Designing an antibody against the strand surface of a thioesterase superfamily protein

The surface this antibody covers is made mostly of beta strands, with a loop near the target's N-terminus alongside. Leucines, a valine and a tyrosine offer nonpolar patches, set among several glutamates, a lysine and an arginine. The target is a thioesterase superfamily protein from Betaproteobacteria, and the binder is an antibody Fv with a heavy and a light variable domain.

Target sequence: MNTSQARIPTLRVRALPSSTNAYGQVQAGWLMGQIDMAGSMVAERLSKGPVTTVAVNAFQFAAPIQVGDTVSLYVDTLRVGQKSLTFKICVLAERLQGEEVLVTEVIVTFVAIDSNGKSRLLSKAD

Starting design: VH: EVQLVQSGAEVKKPGESLKISCKGSGYKFTSYWIAWVRQMPGKGLEWMGMIFPSNSVKRYSPSFQGQVTISADKSITTAYLQWSSLKASDTAMYYCARASVRGDPESLYWGQGTLVTVSS VL: DIVMTQTPLSSPVTLGQPASISCRSSQSLEIGKGENGVSWLQQRPGQPPRLLIYKGSNRASGVPDRFSGSGAGTDFTLKISRVEAEDVGVYYCMQMLLTPWTFGGGTKVEIK

In silico complex, binder last:
């Protein structure tokens, strides 16, 4: 029985009214910020230093986020290159009533950088 | 206990339509992928695609895109695999499988399989 | 697509002797913390697949400790320390990190 030990998301956040447009819709830009934050947290730990986002695959919503949703982001490593890190980031939204919907899955690539913003090898943490 | 119970074996002719089912129980059906996997006679396993039943998000293998339709009815916790026009090459065992959306591969669980035989 | 290449195709084994099955991926399956995104399945004759090993080396619930998984990066191994009659079947490695999911070609373990 494998139901007793649920994976902890990299980031869990509630969608609040402050995240909405004038019509009460949670903005895609808010979620893009959460994705970047979750991905960069993992990338920074793996690269032991700063990173920059270099690619996001076509970002498609399968469902909207609603105010009051608990939004969970799960970051899975897909590739560790010499200077780059590629992740799959799964975004789930739990509605107030408990239903969980798949909002999106995105593939995001980060590059390790030095203090001058130039790319660096992952093996040369700065 | 987790169970995935698939519909019974089918014997069909080329050109006929078919819809086979996979009923999940013992877990929150809407919180997991249901995948379909083909096993041709004497061959290995091939992932066909999957659905997230809560909001019907679908992924298809490029090899099966346009060849089958995957769907689900969450009110009866059932996923479906459907052909509009069967071919003899569709003769195979078809499994459904539950998979985590959260990257927890230990949650993988398989149905018993549905044998589909297509012959002229 | 991630290609999973499995050897040998067939592994006849005397009861009580070990069996070893290899799997190679076309790209690294490292997922951090010493874990790898490879799973091993067992398919007994006439039965559906069953999860044996996940994340490279973790036994699924109810799997006997004679089964072990090892390896890293692109090279992975499933070992059965002492083959029993109930271990007859086909074993597959697989990955679920990216769609499409991909499987090795299978290794048939049989008693000689």
């Amino acid at each position: 029985m494998n139901t007793s030990q649920a994976r902890i998301p990299t980031l869990r956040v509630r969608a609040l009214p402050s995240s909405t447009n004038a019509y009460g819709q949670v903005q895609a830009g808010w979620l893009m910020g959460q994705i970047d934050m979750a991905g960069s947290m993992v990338a920074e730990r793996l690269s032991k230093g700063p990173v920059t986002t270099v690619a996001v695959n076509a970002f498609q919503f399968a469902a909207p986020i609603q105010v009051g949703d608990t939004v969970s982001l799960y970051v899975d490593t897909l590739r560790v290159g010499q200077k780059s890190l590629t992740f799959k980031i799964c975004v789930l939204a739990e509605r107030l009533q408990g239903e969980e919907v798949l909002v999106t899955e995105v593939i995001v690539t980060f590059v390790a950088i030095d203090s001058n913003g130039k790319s660096r090898l992952l093996s040369k943490a700065d | 206990e987790v169970q995935l119970v698939q519909s019974g074996a089918e014997v069909k002719k080329p050109g006929e339509s078919l819809k086979i089912s996979c009923k999940g129980s013992g877990y929150k059906f809407t919180s997991y992928w249901i995948a379909w996997v083909r096993q041709m006679p004497g061959k290995g396993l091939e992932w066909m695609g999957m659905i997230f039943p809560s909001n019907s998000v679908k992924r298809y293998s490029p090899s099966f895109q346009g060849q089958v339709t995957i769907s689900a009815d969450k009110s009866i916790t059932t996923a479906y695999l459907q052909w509009s026009s069967l071919k003899a090459s569709d003769t195979a065992m078809y499994y459904c499988a539950r998979a985590s959306v959260r990257g927890d591969p230990e949650s993988l669980y398989w149905g018993q399989g549905t044998l589909v035989t297509v012959s002229s | 697509d991630i290609v999973m290449t499995q050897t040998p195709l067939s592994s006849p084994v005397t009861l009580g002797q070990p069996a070893s099955i290899s799997c190679r991926s076309s790209q690294s399956l490292e997922i951090g913390k010493g874990e790898n995104g490879v799973s091993w399945l067992q398919q007994r004759p006439g039965q559906p697949p069953r999860l044996l090993i996940y994340k490279g080396s973790n036994r699924a619930s109810g799997v006997p400790d004679r089964f072990s998984g090892s390896g890293a990066g692109t090279d992975f191994t499933l070992k059965i320390s002492r083959v029993e009659a109930e271990d007859v079947g086909v074993y597959y490695c697989m990955q679920m990190l990216l769609t499409p999911w991909t499987f090795g070609g299978g290794t048939k373990v049989e008693i000689k």

All structures and binding effects described here are predicted by computation, and none has been measured in a laboratory. Residues are numbered sequentially along each chain, not by an antibody numbering scheme.

At the start, the heavy chain's three binding loops (CDR-H1 to CDR-H3) gather around the target's stretch from Leu92 to Glu105, and CDR-H3 also reaches target Arg7 and Tyr74. The light chain's CDR-L3 meets target Leu78 and Lys88. Each trial makes one mutation in the incumbent, the best design so far, and is judged against it.

Trial 1. Heavy Val101, in CDR-H3, rests against target Leu92. What does one more carbon do in heavy Val101→Ile? Prediction: The mutation is predicted to destabilize the complex, so valine stays. Isoleucine reaches both Leu92 and Leu102 on the target, but its neighbor, heavy Arg102, loses its own contact with Leu92. The larger side chain may gain its contact at that neighbor's expense.

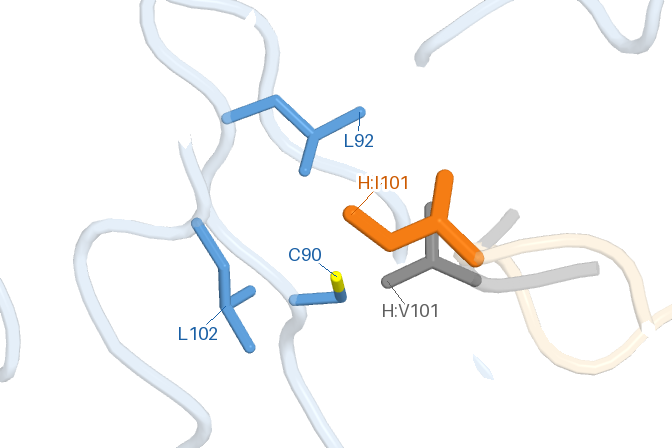
Heavy Val101→Ile, with the old side chain in gray, the new one in orange, and target Cys90, Leu92 and Leu102 in blue. Here and below, any dashes link polar atoms that lie close in one sampled model; the text goes by what most predictions agree on, which may be fewer bonds.

Trial 2. Heavy Ser107, also in CDR-H3, has no steady contact with the target. How does the complex respond to heavy Ser107→Asn? Prediction: Asparagine is predicted to destabilize it, and the incumbent stands. The new residue makes no steady contact either, so the contacts do not explain the result. One possibility is that the loop needs a small residue here to hold its shape.

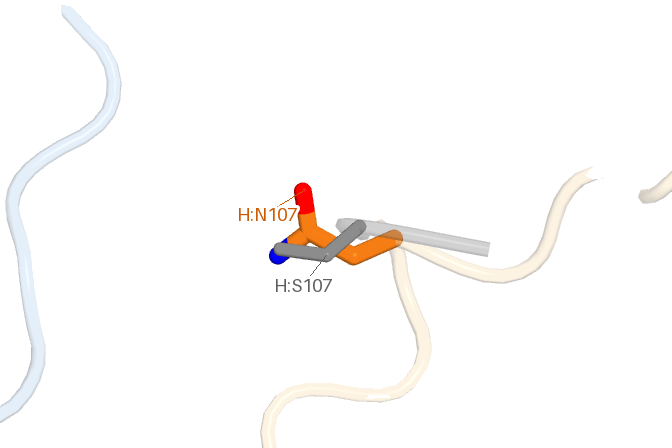
Heavy Ser107→Asn, with no target residue close enough to be drawn.

Trial 3. In CDR-H2, heavy Ser54 hydrogen-bonds to target Glu99 and the backbone of Glu100, and lies against Val101. What follows from heavy Ser54→Phe? Prediction: This change is predicted to destabilize the complex greatly, and serine is kept. The variant cannot be placed reliably on the target, so its contacts are unknown. Phenylalanine has no hydroxyl to make those hydrogen bonds, and its ring is probably too bulky for a spot so near the target's backbone.

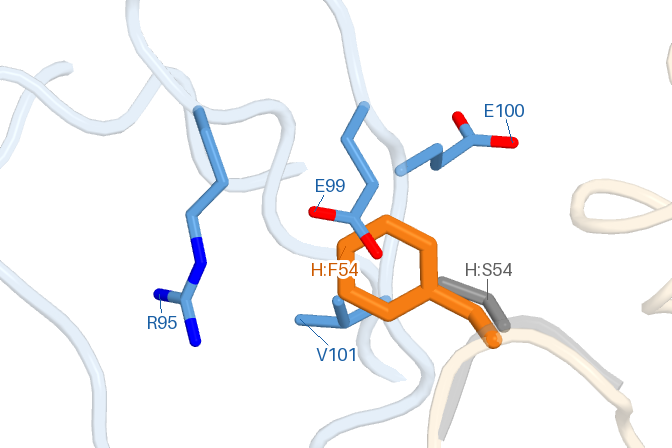
Heavy Ser54→Phe, with the variant laid onto the earlier design's pose beside target Arg95, Glu99, Glu100 and Val101.

Trial 4. Heavy Trp33, in CDR-H1, leans on target Leu102. What happens when heavy Trp33→Tyr exchanges one aromatic side chain for another? Prediction: Tyrosine is predicted to stabilize the complex, and this variant becomes the incumbent. It keeps the contact with target Leu102 and adds a hydrogen bond to Glu105. Tyrosine seems suited to this boundary between nonpolar and charged surface, offering a ring to the leucine and a hydroxyl to the carboxylate.

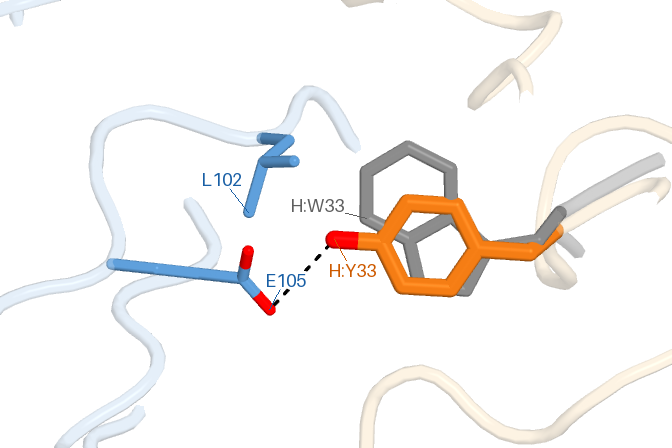
Heavy Trp33→Tyr beside target Leu102 and Glu105.

Trial 5. Heavy Asp104, in CDR-H3, sits against target Arg7. What comes of heavy Asp104→Glu, which puts the same charge on a longer side chain? Prediction: The mutation is predicted to stabilize the complex and is carried forward with heavy Tyr33. Glutamate still touches target Arg7 and now hydrogen-bonds to its backbone, while heavy Arg102 loses a hydrogen bond to target Tyr74. The extra reach probably allows the new bond, which appears to outweigh the lost one.

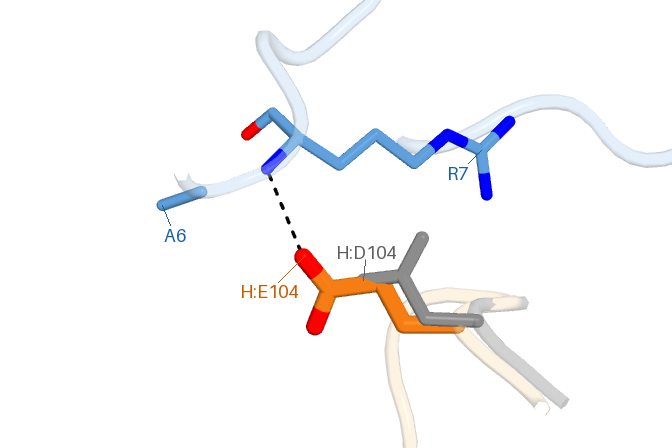
Heavy Asp104→Glu beside target Ala6 and Arg7.

Trial 6. Heavy Ala99 lies at the start of CDR-H3, without a lasting target contact. What is the effect of heavy Ala99→Lys? Prediction: Lysine is predicted to destabilize the complex, so alanine remains. The lysine finds no steady partner on the target, although heavy Arg102 regains its hydrogen bond to target Tyr74. These contacts do not account for the loss. A long, charged side chain may be hard to accommodate at the base of the loop.

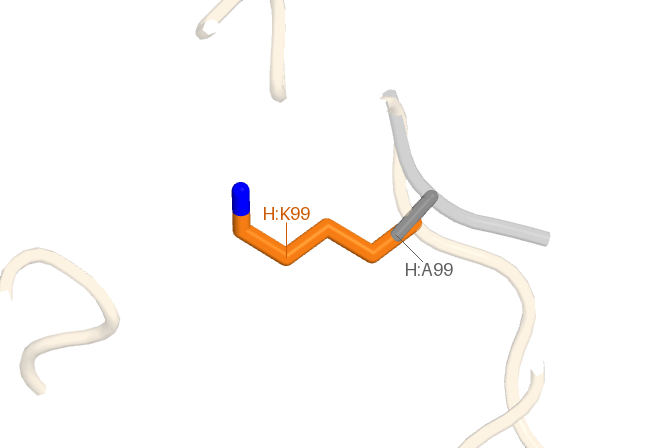
Heavy Ala99→Lys, with no target residue near enough to show.

Trial 7. Light Leu98, in CDR-L3, makes a nonpolar contact with target Leu78. Does it matter where the side chain branches, as in light Leu98→Ile? Prediction: Stability is predicted to stay about the same, and the incumbent is retained. Isoleucine meets the same target leucine, which suggests that either hydrophobic shape serves this contact.

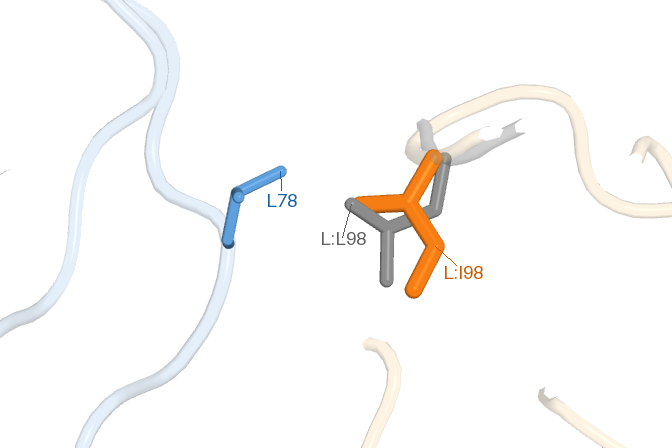
Light Leu98→Ile beside target Leu78.

Trial 8. Heavy Ser107 still has no steady target contact in the incumbent. How does a hydrophobic replacement, heavy Ser107→Leu, fare? Prediction: It is predicted to destabilize the complex severely and is dropped. Leucine does not engage the target, and two contacts disappear elsewhere: heavy Tyr33 with target Leu102, and heavy Arg102 with target Leu92. Taken with the asparagine result, this suggests that extra bulk here disturbs how the binding loops sit.

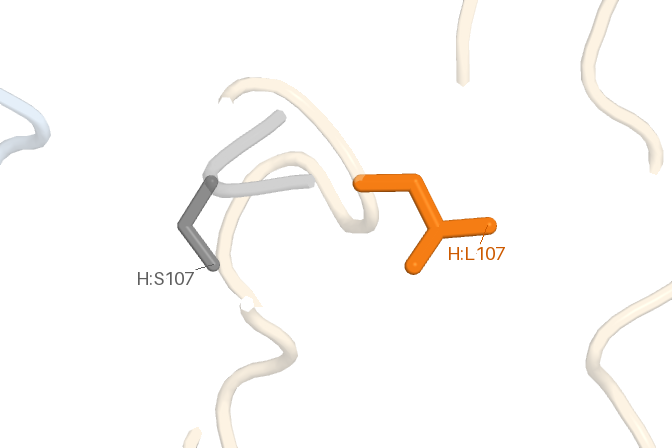
Heavy Ser107→Leu, with the old binder laid onto the new pose and no target residue close enough to be drawn.

Trial 9. Heavy Arg102, in CDR-H3, forms a salt bridge with target Glu100, lies against Tyr74 and Leu92, and hydrogen-bonds through its own backbone to Arg7. What does heavy Arg102→Asn do? Prediction: The mutation is predicted to destabilize the complex by a large margin, so arginine stays. Asparagine preserves the backbone bond and the contact with target Tyr74, but loses Leu92 and the salt bridge. It likely lacks both the length and the positive charge that this site rewards.

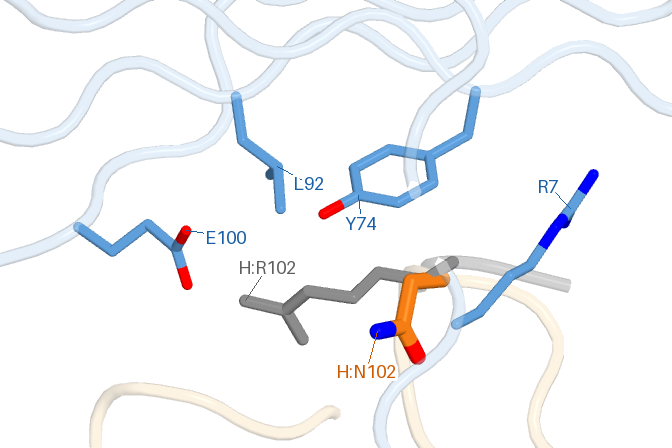
Heavy Arg102→Asn among target Arg7, Tyr74, Leu92 and Glu100.

Trial 10. Light Asn36, in CDR-L1, has no regular partner on the target. What changes with light Asn36→His? Prediction: Histidine is predicted to leave the complex about as stable as before, and it is not adopted. It too makes no steady contact, so the exchange probably matters little to the interface.

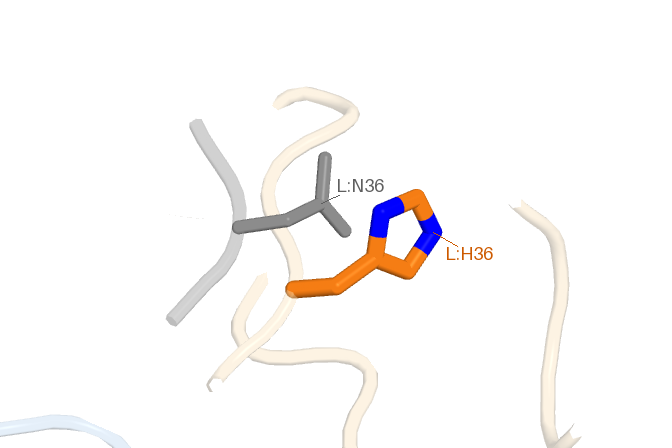
Light Asn36→His, with no target residue within drawing distance.

Trial 11. Light Gly32 is another CDR-L1 residue without a steady target contact. What if light Gly32→Asp gives it a charged side chain? Prediction: Little change in stability is predicted, and glycine remains. Aspartate only grazes target Leu46. Next door, light Ile31 trades its packing against target Thr77 for a hydrogen bond from its own backbone to that residue, and the two effects may roughly cancel.

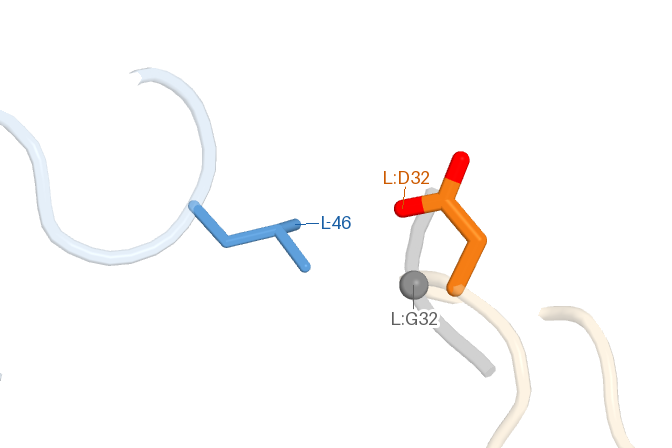
Light Gly32→Asp beside target Leu46.

Trial 12. Light Leu29, earlier in CDR-L1, also makes no persistent contact with the target. Where does light Leu29→Asp, from hydrophobic to acidic, leave the design? Prediction: Aspartate is predicted to stabilize the complex, and it joins heavy Tyr33 and Glu104 in the incumbent. It merely brushes target Leu78, too little to explain the gain. The loop may settle differently, or the negative charge may suit a region that includes target Arg79 and Lys88, though no salt bridge to either appears.

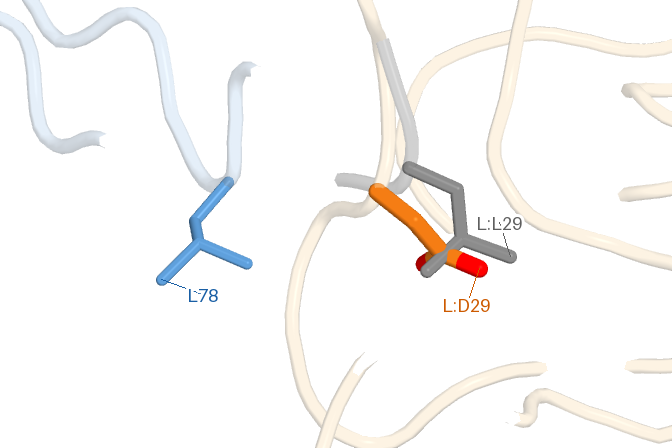
Light Leu29→Asp beside target Leu78.

Trial 13. Heavy Arg102 still touches target Tyr74 and Leu92, pairs with Glu100 and bonds through its backbone to Arg7. How does a nonpolar side chain compare, in heavy Arg102→Leu? Prediction: Leucine is predicted to destabilize the complex strongly, and the incumbent holds. It lies against target Gln5, Arg7, Tyr74 and Cys90, but the salt bridge, the backbone bond and the Leu92 contact are gone. Heavy Glu104 swaps its packing against target Arg7 for a salt bridge, and heavy Lys28 loses its hydrogen bond to the backbone of target Gly98. Both replacements of heavy Arg102 give up target Glu100 and Leu92, which suggests that arginine's value lies in reaching these residues.

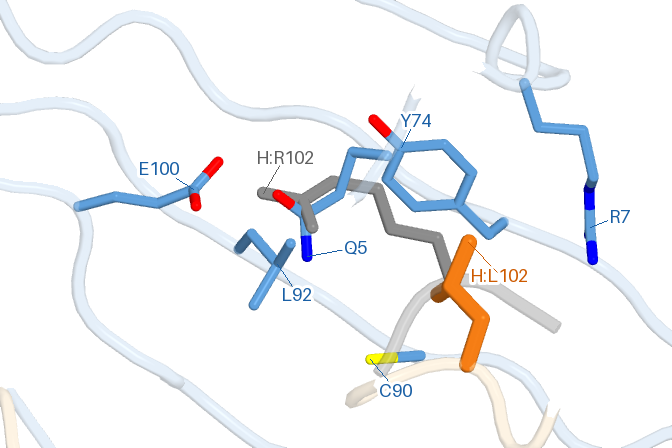
Heavy Arg102→Leu among target Gln5, Arg7, Tyr74, Cys90, Leu92 and Glu100.

Trial 14. Light Ile31, in CDR-L1, rests on target Thr77. What results from light Ile31→Leu? Prediction: The complex is predicted to be about equally stable, and isoleucine is kept. Leucine has no steady contact with the target, so the packing against Thr77 probably contributes little.

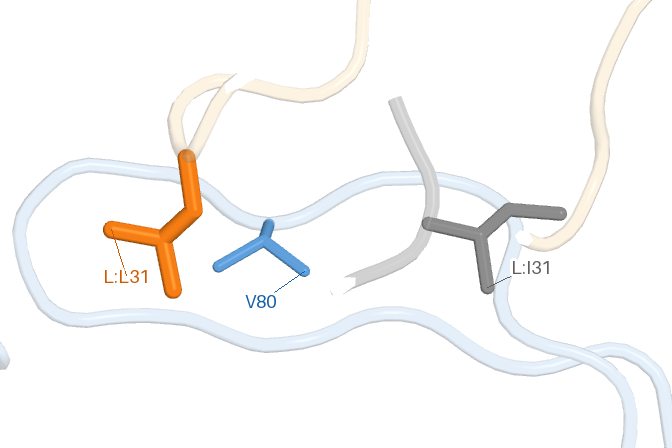
Light Ile31→Leu near target Val80, with the old binder laid onto the new pose.

Trial 15. Heavy Asn55, in CDR-H2, touches target Val101 and hydrogen-bonds to the backbone of Leu102. What does an aromatic ring do here, in heavy Asn55→Tyr? Prediction: Tyrosine is predicted to destabilize the complex, so asparagine stays. The new side chain meets target Ala63, Pro64 and Val101 and hydrogen-bonds to Arg95. Heavy Ser31 also gains a hydrogen bond to target Glu100, and heavy Ser54 a contact with target Val101. However, target Leu102 loses both the bond to its backbone and its contact with heavy Val57. That hold on Leu102 appears to be worth more than the added contacts.

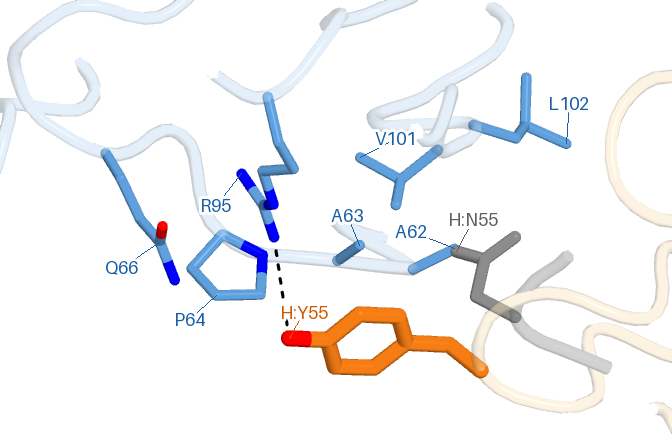
Heavy Asn55→Tyr among target Ala62, Ala63, Pro64, Gln66, Arg95, Val101 and Leu102.

The best design overall carries heavy Trp33→Tyr, heavy Asp104→Glu and light Leu29→Asp. Together they are predicted to stabilize the complex greatly relative to the start, and the interface is modelled with confidence.

Final design: VH: EVQLVQSGAEVKKPGESLKISCKGSGYKFTSYYIAWVRQMPGKGLEWMGMIFPSNSVKRYSPSFQGQVTISADKSITTAYLQWSSLKASDTAMYYCARASVRGEPESLYWGQGTLVTVSS VL: DIVMTQTPLSSPVTLGQPASISCRSSQSDEIGKGENGVSWLQQRPGQPPRLLIYKGSNRASGVPDRFSGSGAGTDFTLKISRVEAEDVGVYYCMQMLLTPWTFGGGTKVEIK

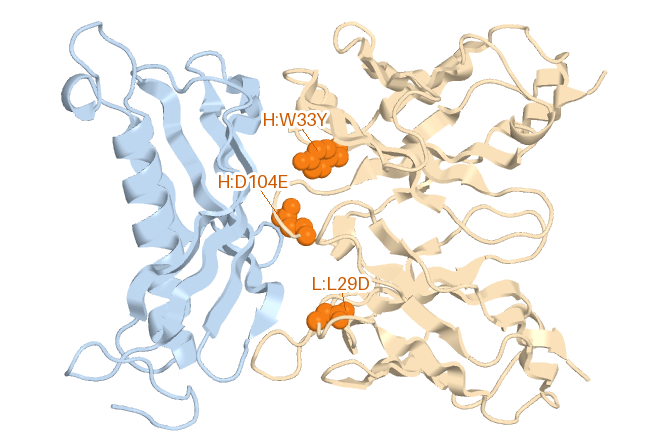
The whole final complex, with the target in pale blue, the binder in pale orange and the side chains that differ from the start as orange spheres.

What does this target want from a binder? The predictions favor covering its leucines while giving polar partners to the glutamates and backbone around them. In CDR-H3, that means arginine at heavy 102, long enough to lie along target Tyr74 and Leu92 and pair with Glu100. Valine is preferred to isoleucine at heavy 101, and glutamate at heavy 104 reaches the backbone of target Arg7. In the other heavy loops, the predictions favor tyrosine at 33, spanning target Leu102 and Glu105, and the small polar Ser54 and Asn55, which bond to the target's backbone. Heavy Phe52 and Val57 add nonpolar cover, and heavy Arg59 and Lys74 pair with target Glu105 and Glu99, although no trial tests these four.

The light chain's side, around target Thr77 and Leu78, looks more tolerant. Leucine or isoleucine serves at light 98, and the mutations tried at light 31, 32 and 36 make little predicted difference. Aspartate is favored over leucine at light 29, for reasons the contacts leave open.

The predictions argue against aromatic rings at heavy 54 and 55, shorter uncharged residues at heavy 102, and larger side chains at heavy 99 and 107, even though those last two positions have no steady contact with the target. On this surface, they tend to favor keeping the backbone hydrogen bonds and the salt bridge to target Glu100 over touching more residues.